The target is a DUF4304 domain-containing protein from the Terrabacteria group, possibly just one domain of it.

Target sequence: MIGSPEVNKIIRKILSPVLRGNGFDKVKTRNNWADRDPCIWVLNIRAVKPHSFPSVSVSVWLGIYYKFISPDIPGRLLVDTDKDGKLIPKEWMCHIRNHLVLAELDQSKYTKSLRSSAEANRNDIWWIEPDGSNLEDVIHDIKIAFFNSRNSVV

Its site combines strand residues, including Trp61, Tyr66 and His95 through Asn98, with loop residues such as Phe68, Ile69, Ser70, Asp72 and Val154. The binder, a 76-residue minibinder, meets it with its second and third helices.

Starting binder: SKMERLKELQEELRKVVDEPFKLVVDDLGKSIEQWARNPGSGFLRDNVESLAEKLLDQFKSEKAKSLLIEMIETAS

This is the structural model for those sequences.
């Protein structure tokens, strides 16, 4: 059964180099930041194995954090900084949060064990088979989806 | 149409806000259009309303606040 180390390995092989080549100056496999002053783009990958389902669900978020927007009142926004003082907001702290959507992958042949056809037909979740047989295809499609979303953001 | 009205309001808002906020107006406009196309999505609504709430606190112009409110009402 496929696990996090195998997923992370393929992310680092296929997707992480693309992010570095497209302005992401801090690439940490599942959490990635591009400083595009006056904002920061955050790309977050969530891979979860549901309790009663053997496939791994993958969702990918692309958020925009605006450095010039004041923190919420009354709480302060707890945005971490790296050792160089650069802001590394979590994806859920972003002011705009978007899912990436399936680009070209047809998942209908991978979804035999999904609970419902509605889950099988969602365009904002990739499904990795328990044996990992489609893992590279999934990560490749996420790469294409990233390029699609990049073109729709100023 | 609703989409034409949203684009008109976005352009007027863009004219009224200071330079760094013009970038936000461009991105917010895309989010509002997405929400208008999927009005049952709680995620899209929450995304738009959370950012709008922050902008209403920070906009200095009553015209800018009024335009943003009208965009939200038009999309909903």
């Amino acid at each position: 059964m496929i696990g996090s180390p195998e997923v992370n390995k393929i992310i680092r092989k296929i997707l992480s180099p693309v992010l570095r080549g497209n302005g992401f100056d801090k690439v940490k496999t599942r959490n990635n930041w591009a400083d595009r002053d006056p904002c920061i783009w955050v790309l977050n990958i969530r891979a979860v194995k549901p309790h009663s389902f053997p496939s791994v669900s993958v969702s990918v978020w692309l958020g925009i954090y605006y450095k010039f927007i004041s923190p919420d009142i009354p709480g302060r926004l707890l945005v971490d900084t790296d050792k160089d003082g650069k802001l590394i907001p979590k994806e859920w702290m972003c002011h705009i949060r978007n899912h990436l959507v399936l680009a070209e992958l047809d998942q209908s042949k991978y979804t035999k064990s999904l609970r419902s056809s509605a889950e099988a037909n969602r365009n904002d979740i990739w499904w990795i088979e328990p044996d990992g047989s489609n893992l590279e295809d999934v990560i490749h499609d996420i790469k294409i989806a990233f390029f699609n979303s990049r073109n729709s953001v100023v | 149409s609703k989409m034409e009205r949203l684009k008109e309001l976005q352009e007027e808002l863009r004219k009224v806000v200071d330079e760094p906020f013009k970038l936000v107006v461009d991105d917010l406009g895309k989010s509002i259009e997405q929400w208008a196309r999927n009005p049952g999505s709680g995620f899209l609504r929450d995304n738009v309303e959370s950012l709008a709430e922050k902008l209403l606190d920070q906009f200095k112009s009553e015209k800018a606040k009024s335009l943003l409110i009208e965009m939200i009402e038009t999309a909903s």

All structures and outcomes here come from computation, and no affinity is measured. Each mutant is compared with the baseline, the best design so far. Changed residues are always the binder's, and the partners they touch are the target's.

## Mutant 1

Q: Binder Lys54 lies against target Ile69 and His95 and forms a salt bridge with Asp72. Would changing lysine 54 to phenylalanine hurt the binder's grip?

A: Yes, predicted binding weakens greatly, and no reliable pose emerges. A neutral ring cannot pair with Asp72, which probably matters.

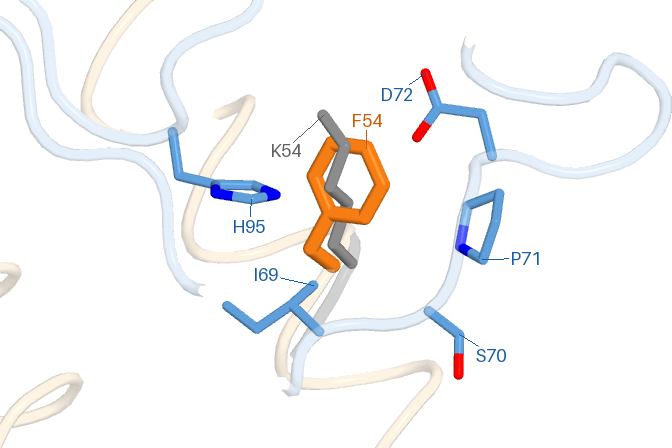
Lysine 54 to phenylalanine, overlaid on the baseline pose near Ile69, Asp72 and His95, with the old side chain gray, the new one orange and target residues blue. Each close-up shows one of several predicted models, with close polar atoms joined by dashes; the description keeps to bonds found in a majority of the models.

## Mutant 2

Q: Leu23 rests on Pro38 and Tyr66, Leu28 grazes Ile96, and Lys30 hydrogen-bonds to the Ser152 backbone. Does changing leucine 23 to tryptophan, leucine 28 to glutamate and lysine 30 to glutamate reduce affinity?

A: Yes, predicted affinity falls sharply, and the binder's placement becomes uncertain. Extra bulk or the new negative charges could be responsible.

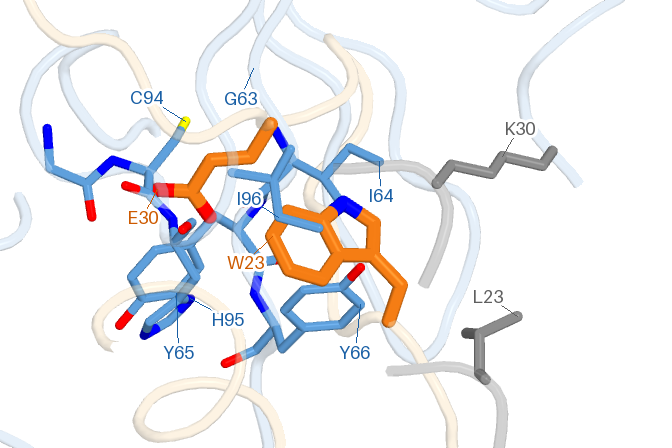
Leucine 23 to tryptophan and lysine 30 to glutamate, overlaid on the baseline pose with Tyr66 and Ile96.

## Mutant 3

Q: Pro20 contacts Phe68, Phe43 sits on Trp61 and Arg97, and Leu55 brushes Ile69. Does changing proline 20 to leucine, phenylalanine 43 to alanine and leucine 55 to asparagine make the binder less effective?

A: Yes, far less effective in the prediction, with no dependable pose. Losing the Phe43 ring may contribute, though it is not tested alone.

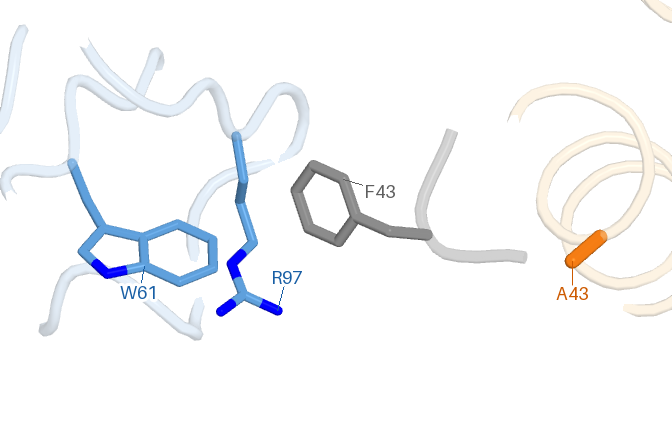
Phenylalanine 43 to alanine, overlaid on the baseline pose beside Trp61 and Arg97.

## Mutant 4

Q: Gln58 leans on Ile69. Would the binder bind better or worse after changing glutamine 58 to serine?

A: Neither; predicted binding is similar, and the baseline stays. Serine hardly reaches Ile69, suggesting that this contact contributes little.

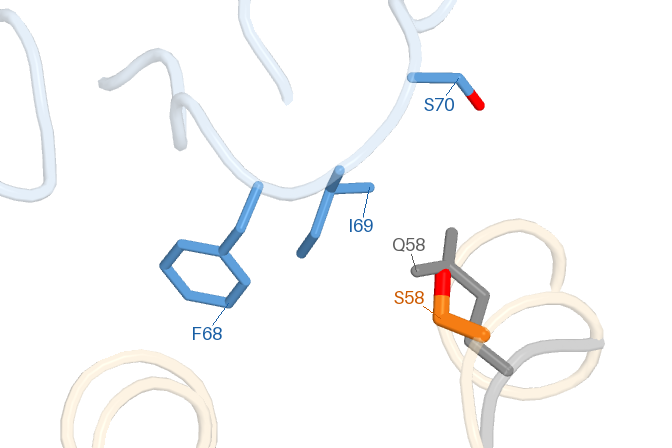
Glutamine 58 to serine, beside Phe68, Ile69 and Ser70.

## Mutant 5

Q: Lys30 bonds to the Ser152 backbone, and Leu55 skims Ile69. Would changing lysine 30 to serine and leucine 55 to valine strengthen the grip?

A: No, the modelled grip is much weaker and the pose unresolved. Serine may be too short for that bond, and valine suits helices less than leucine does.

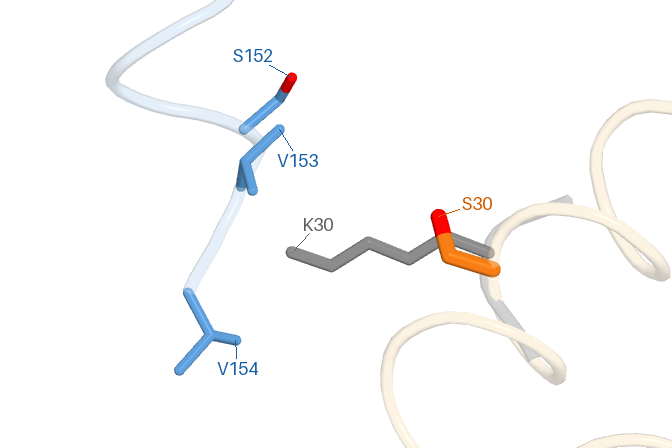
Lysine 30 to serine, overlaid on the baseline pose near Ser152, Val153 and Val154.

## Mutant 6

Q: Pro20 lies against Phe68. Would changing proline 20 to glutamate hurt the grip?

A: Yes, binding is predicted to weaken, with no trustworthy pose. A carboxylate may be a poor neighbour for the aromatic ring.

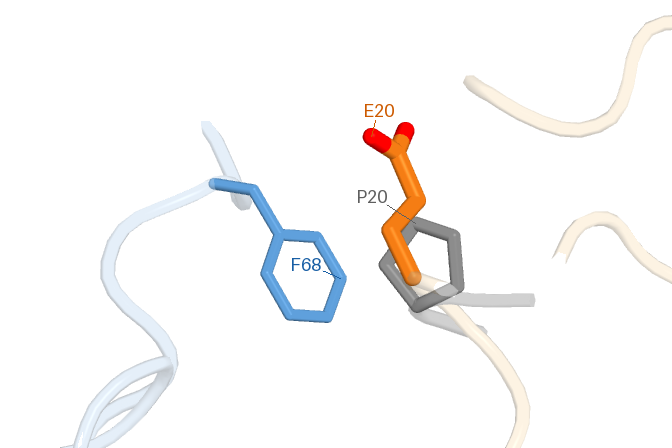
Proline 20 to glutamate, beside Phe68.

## Mutant 7

Q: Phe21 contacts Phe68; Asp27 touches Ile96 and hydrogen-bonds to Tyr66; Asn47 bonds to the Arg97 backbone. Does changing phenylalanine 21 to glutamine, aspartate 27 to arginine and asparagine 47 to glutamine reduce affinity?

A: Yes, computed affinity drops steeply, and no convincing complex forms. Losing the aromatic contact or aspartate's hydrogen-bond acceptor could explain it.

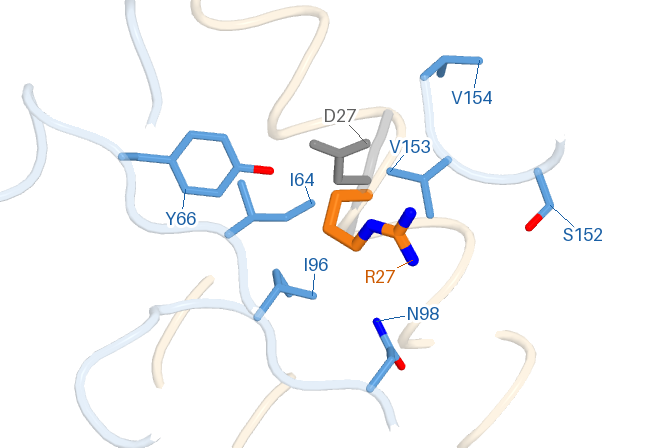
Aspartate 27 to arginine, near Ile64, Tyr66 and Ile96.

## Mutant 8

Q: Glu11, in the first helix, has no lasting target contact, while Phe21 rests on Phe68. Does changing glutamate 11 to lysine and phenylalanine 21 to tyrosine make the binder less effective?

A: No, it is predicted to be more effective, and this mutant becomes the baseline. Tyr21 keeps a ring against Phe68, and Lys11 makes no steady contact. The contacts do not reveal which change helps.

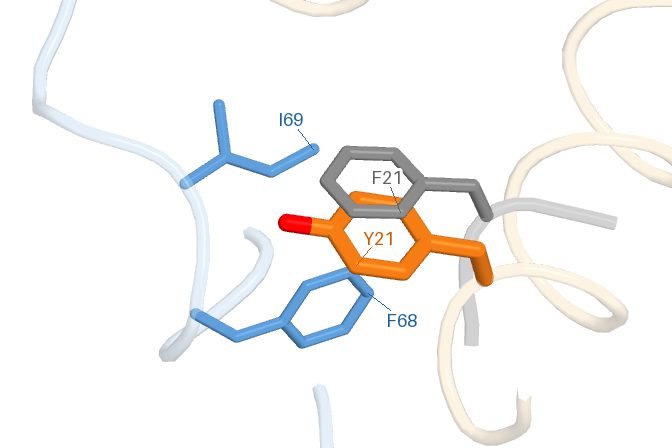
Phenylalanine 21 to tyrosine, beside Phe68 and Ile69.

## Mutant 9

Q: Tyr21 meets Phe68, and Phe43 meets Trp61 and Arg97. Lys54 now touches Ile69, Asp72 and His95 and hydrogen-bonds to Ser70 and the Pro71 backbone. Is binding better or worse after changing tyrosine 21 to tryptophan, phenylalanine 43 to tyrosine and lysine 54 to phenylalanine?

A: Much worse, by prediction, with no settled pose. Phe54 is already very costly alone in mutant 1, so the other changes cannot be judged.

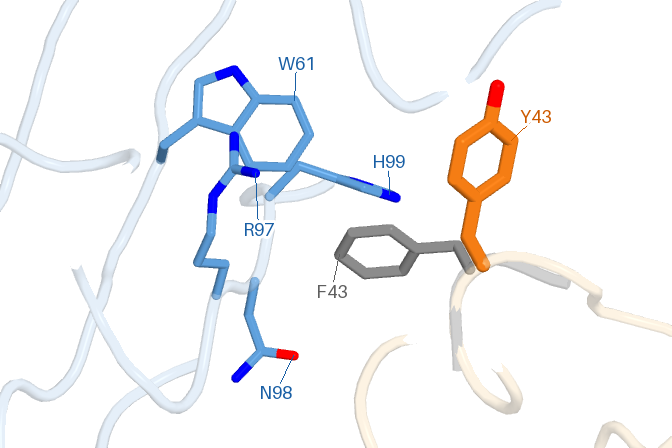
Phenylalanine 43 to tyrosine, overlaid on the baseline pose near Trp61 and Arg97.

## Mutant 10

Q: Val24 nestles against Tyr66, Phe68 and Ile69, Lys30 bonds to the Val153 and Val154 backbone, and Lys54 engages the Asp72 loop. Would changing valine 24 to glycine, lysine 30 to glutamate and lysine 54 to alanine strengthen the grip?

A: No, the expected grip weakens severely, and the pose is uncertain. Hydrophobic packing and two hydrogen-bonding amines go together, so the loss may be shared.

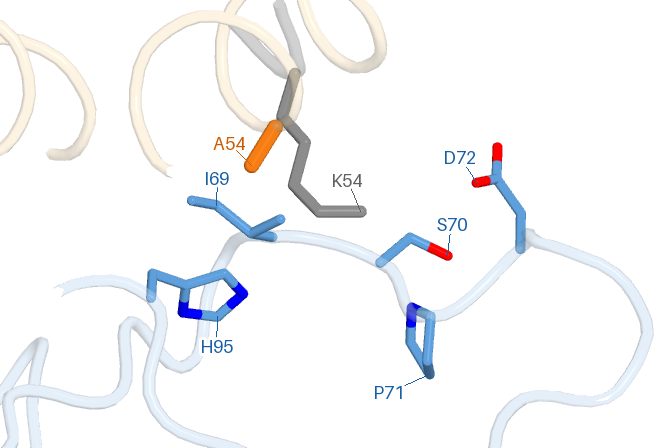
Lysine 54 to alanine, near Ile69, Ser70, Pro71, Asp72 and His95.

## Mutant 11

Q: Leu51 fits against Ile69, His95 and Ile96. Would changing leucine 51 to glutamine hurt the grip?

A: Yes, predicted binding suffers badly, leaving no credible pose. A polar amide probably pays a heavy price for shedding water between two isoleucines.

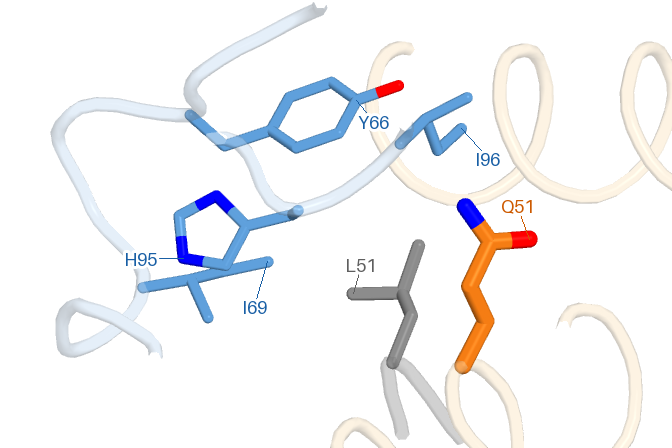
Leucine 51 to glutamine, overlaid on the baseline pose among Tyr66, Ile69, His95 and Ile96.

## Mutant 12

Q: Leu44 has no consistent contact with the target. Does changing leucine 44 to arginine reduce affinity?

A: No, it raises predicted affinity, and Arg44 joins the baseline. It hydrogen-bonds to Asn98, while binder Asn47 gains a bond to the His95 backbone and packing against Ile96. Arginine's reach may help seat the third helix along this strand.

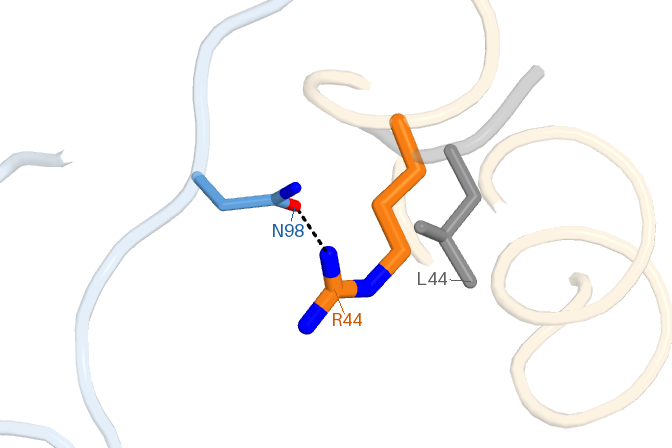
Leucine 44 to arginine, beside Asn98.

## Mutant 13

Q: Tyr21 rests on Phe68, Leu28 grazes Ile96, and Asn47 touches Ile96 and bonds to the His95 and Arg97 backbone. Does changing tyrosine 21 to lysine, leucine 28 to phenylalanine and asparagine 47 to arginine make the binder less effective?

A: Yes, far less effective in the model. Lys21 scarcely meets Phe68, Phe28 has no steady partner, and Arg47 sits near the like-charged target Arg97. Binder Val24 also loses Ile69, and Leu51 loses His95. Repulsion and poorer packing may both contribute.

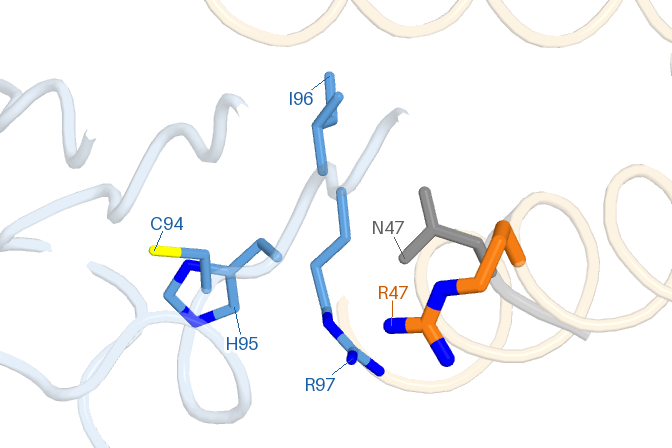
Asparagine 47 to arginine, beside His95, Ile96 and Arg97.

## Mutant 14

Q: Leu28 brushes Ile96, and Lys30 has no stable contact in this baseline. Is binding better or worse after changing leucine 28 to glutamate and lysine 30 to tyrosine?

A: Much worse, according to the prediction, with no reliable pose. Such sparse contacts do not explain the loss; Leu28 might support the binder's own fold.

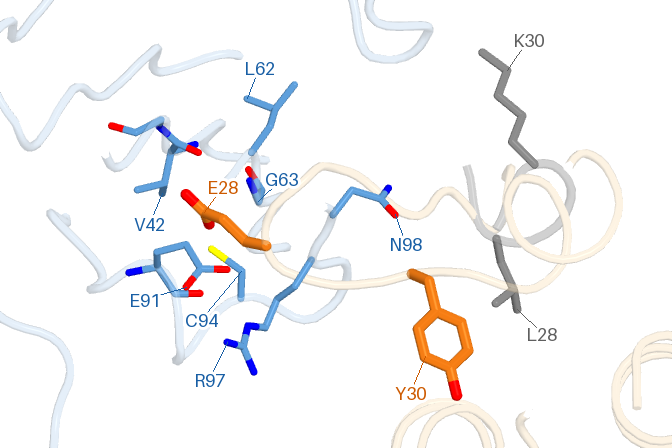
Leucine 28 to glutamate and lysine 30 to tyrosine, overlaid on the baseline pose with Cys94, Arg97 and Asn98.

## Mutant 15

Q: Leu23 contacts Pro38 and Tyr66, Asp27 touches Ile64 and bonds to Tyr66, and Ser31 skims Ile96. Would changing leucine 23 to valine, aspartate 27 to glycine and serine 31 to arginine strengthen the grip?

A: No, the computed grip is far weaker. Arg31 reaches Ile96 and Asn98, but Val23 keeps only Pro38, Gly27 loses the hydrogen bond, and binder Phe43 leaves Trp61 and Arg97. The losses apparently outweigh the gains.

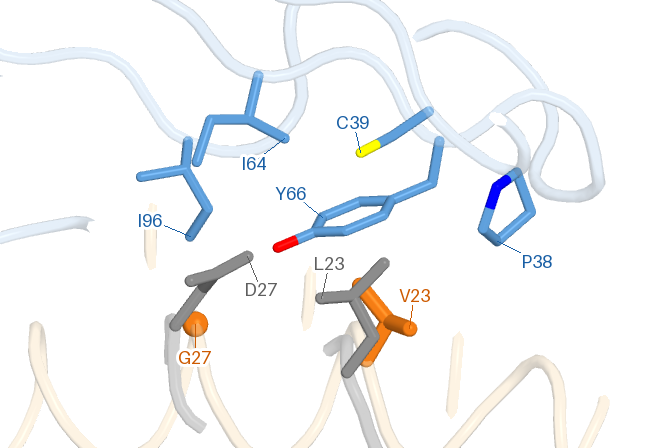
Aspartate 27 to glycine and leucine 23 to valine, near Pro38, Ile64, Tyr66 and Ile96.

## Mutant 16

Q: Pro20 still sits against Phe68. Would changing proline 20 to leucine, on its own, hurt the grip?

A: Yes, predicted binding weakens greatly. Leu20 touches both Pro38 and Phe68, yet binder Asn47 loses its His95 bond and Ile96 contact. The added packing may shift the binder at the expense of its hold on the strand.

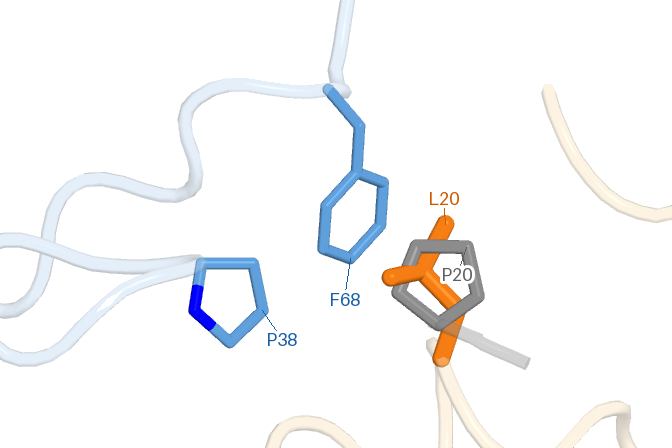
Proline 20 to leucine, beside Pro38 and Phe68.

## Mutant 17

Q: Pro20 contacts Phe68, Asn47 lies along His95, Ile96 and Arg97, and Glu53 has no steady partner. Does changing proline 20 to lysine, asparagine 47 to glutamine and glutamate 53 to lysine reduce affinity?

A: No, predicted affinity rises, and all three changes enter the baseline. Lys20 only grazes Phe68, Gln47 keeps Ile96 and the Arg97 backbone bond, and Lys53 has no lasting contact. Binder Lys54 regains its salt bridge with Asp72, while Leu23 leaves Pro38 and Tyr66. The salt bridge may help, but no single change can take credit.

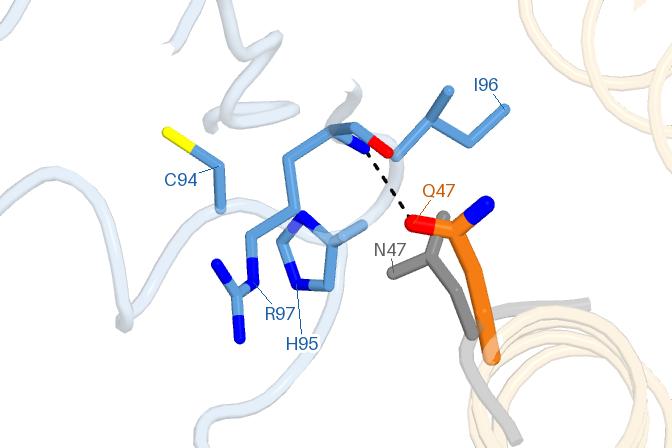
Asparagine 47 to glutamine, beside His95, Ile96 and Arg97.

## Mutant 18

Q: Asp27 presses against Tyr66 and hydrogen-bonds to it. Does changing aspartate 27 to tyrosine make the binder less effective?

A: Yes, far less effective by prediction, with no dependable pose. Arginine and glycine here also appear in much poorer mutants, suggesting that the spot suits a compact hydrogen-bond acceptor.

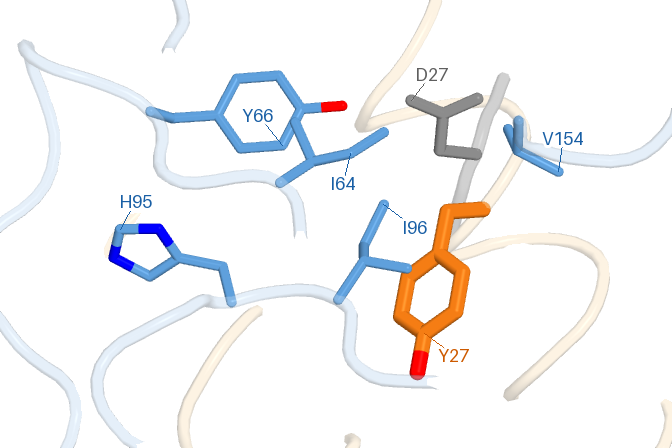
Aspartate 27 to tyrosine, near Ile64, Tyr66 and Ile96.

## What the target wants

The best design is mutant 17, predicted to bind far better than the start, with a confidently modelled interface. It carries Lys11, Lys20, Tyr21, Arg44, Gln47 and Lys53.

Final binder: SKMERLKELQKELRKVVDEKYKLVVDDLGKSIEQWARNPGSGFRRDQVESLAKKLLDQFKSEKAKSLLIEMIETAS

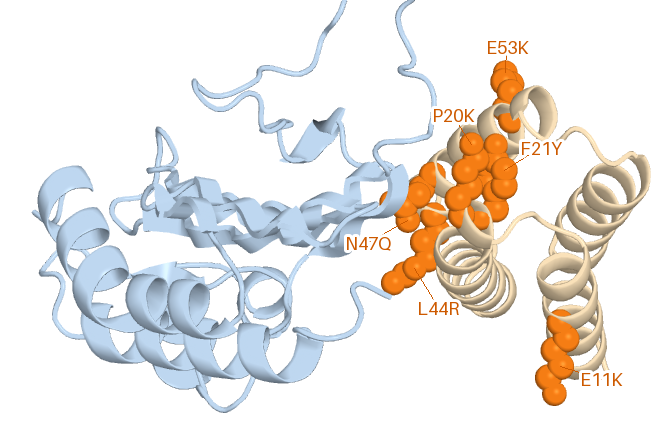
The final complex, with the target pale blue, the binder pale orange and side chains that differ from the start as orange spheres.

The predictions favor hydrophobic Leu51 against target His95 and Ile96, compact Asp27 bonding to Tyr66, and positive Lys54 pairing with Asp72. Single changes support all three. Arginine at 44 also helps, although its bond to Asn98 does not persist in the final model.

With less direct evidence, they favor an aromatic ring at 21 against Phe68, valine at 24 against Tyr66 and Phe68, phenylalanine at 43 on Trp61 and Arg97, and a neutral amide at 47 for the Arg97 backbone. Gln58 ends up hydrogen-bonding to the Phe68–Ser70 loop, though it tolerates serine in the starting design.

The predictions argue against glutamine at 51, aromatic rings at 27 or 54, leucine or glutamate at 20 and, more tentatively, a positive charge at 47 beside the target's Arg97.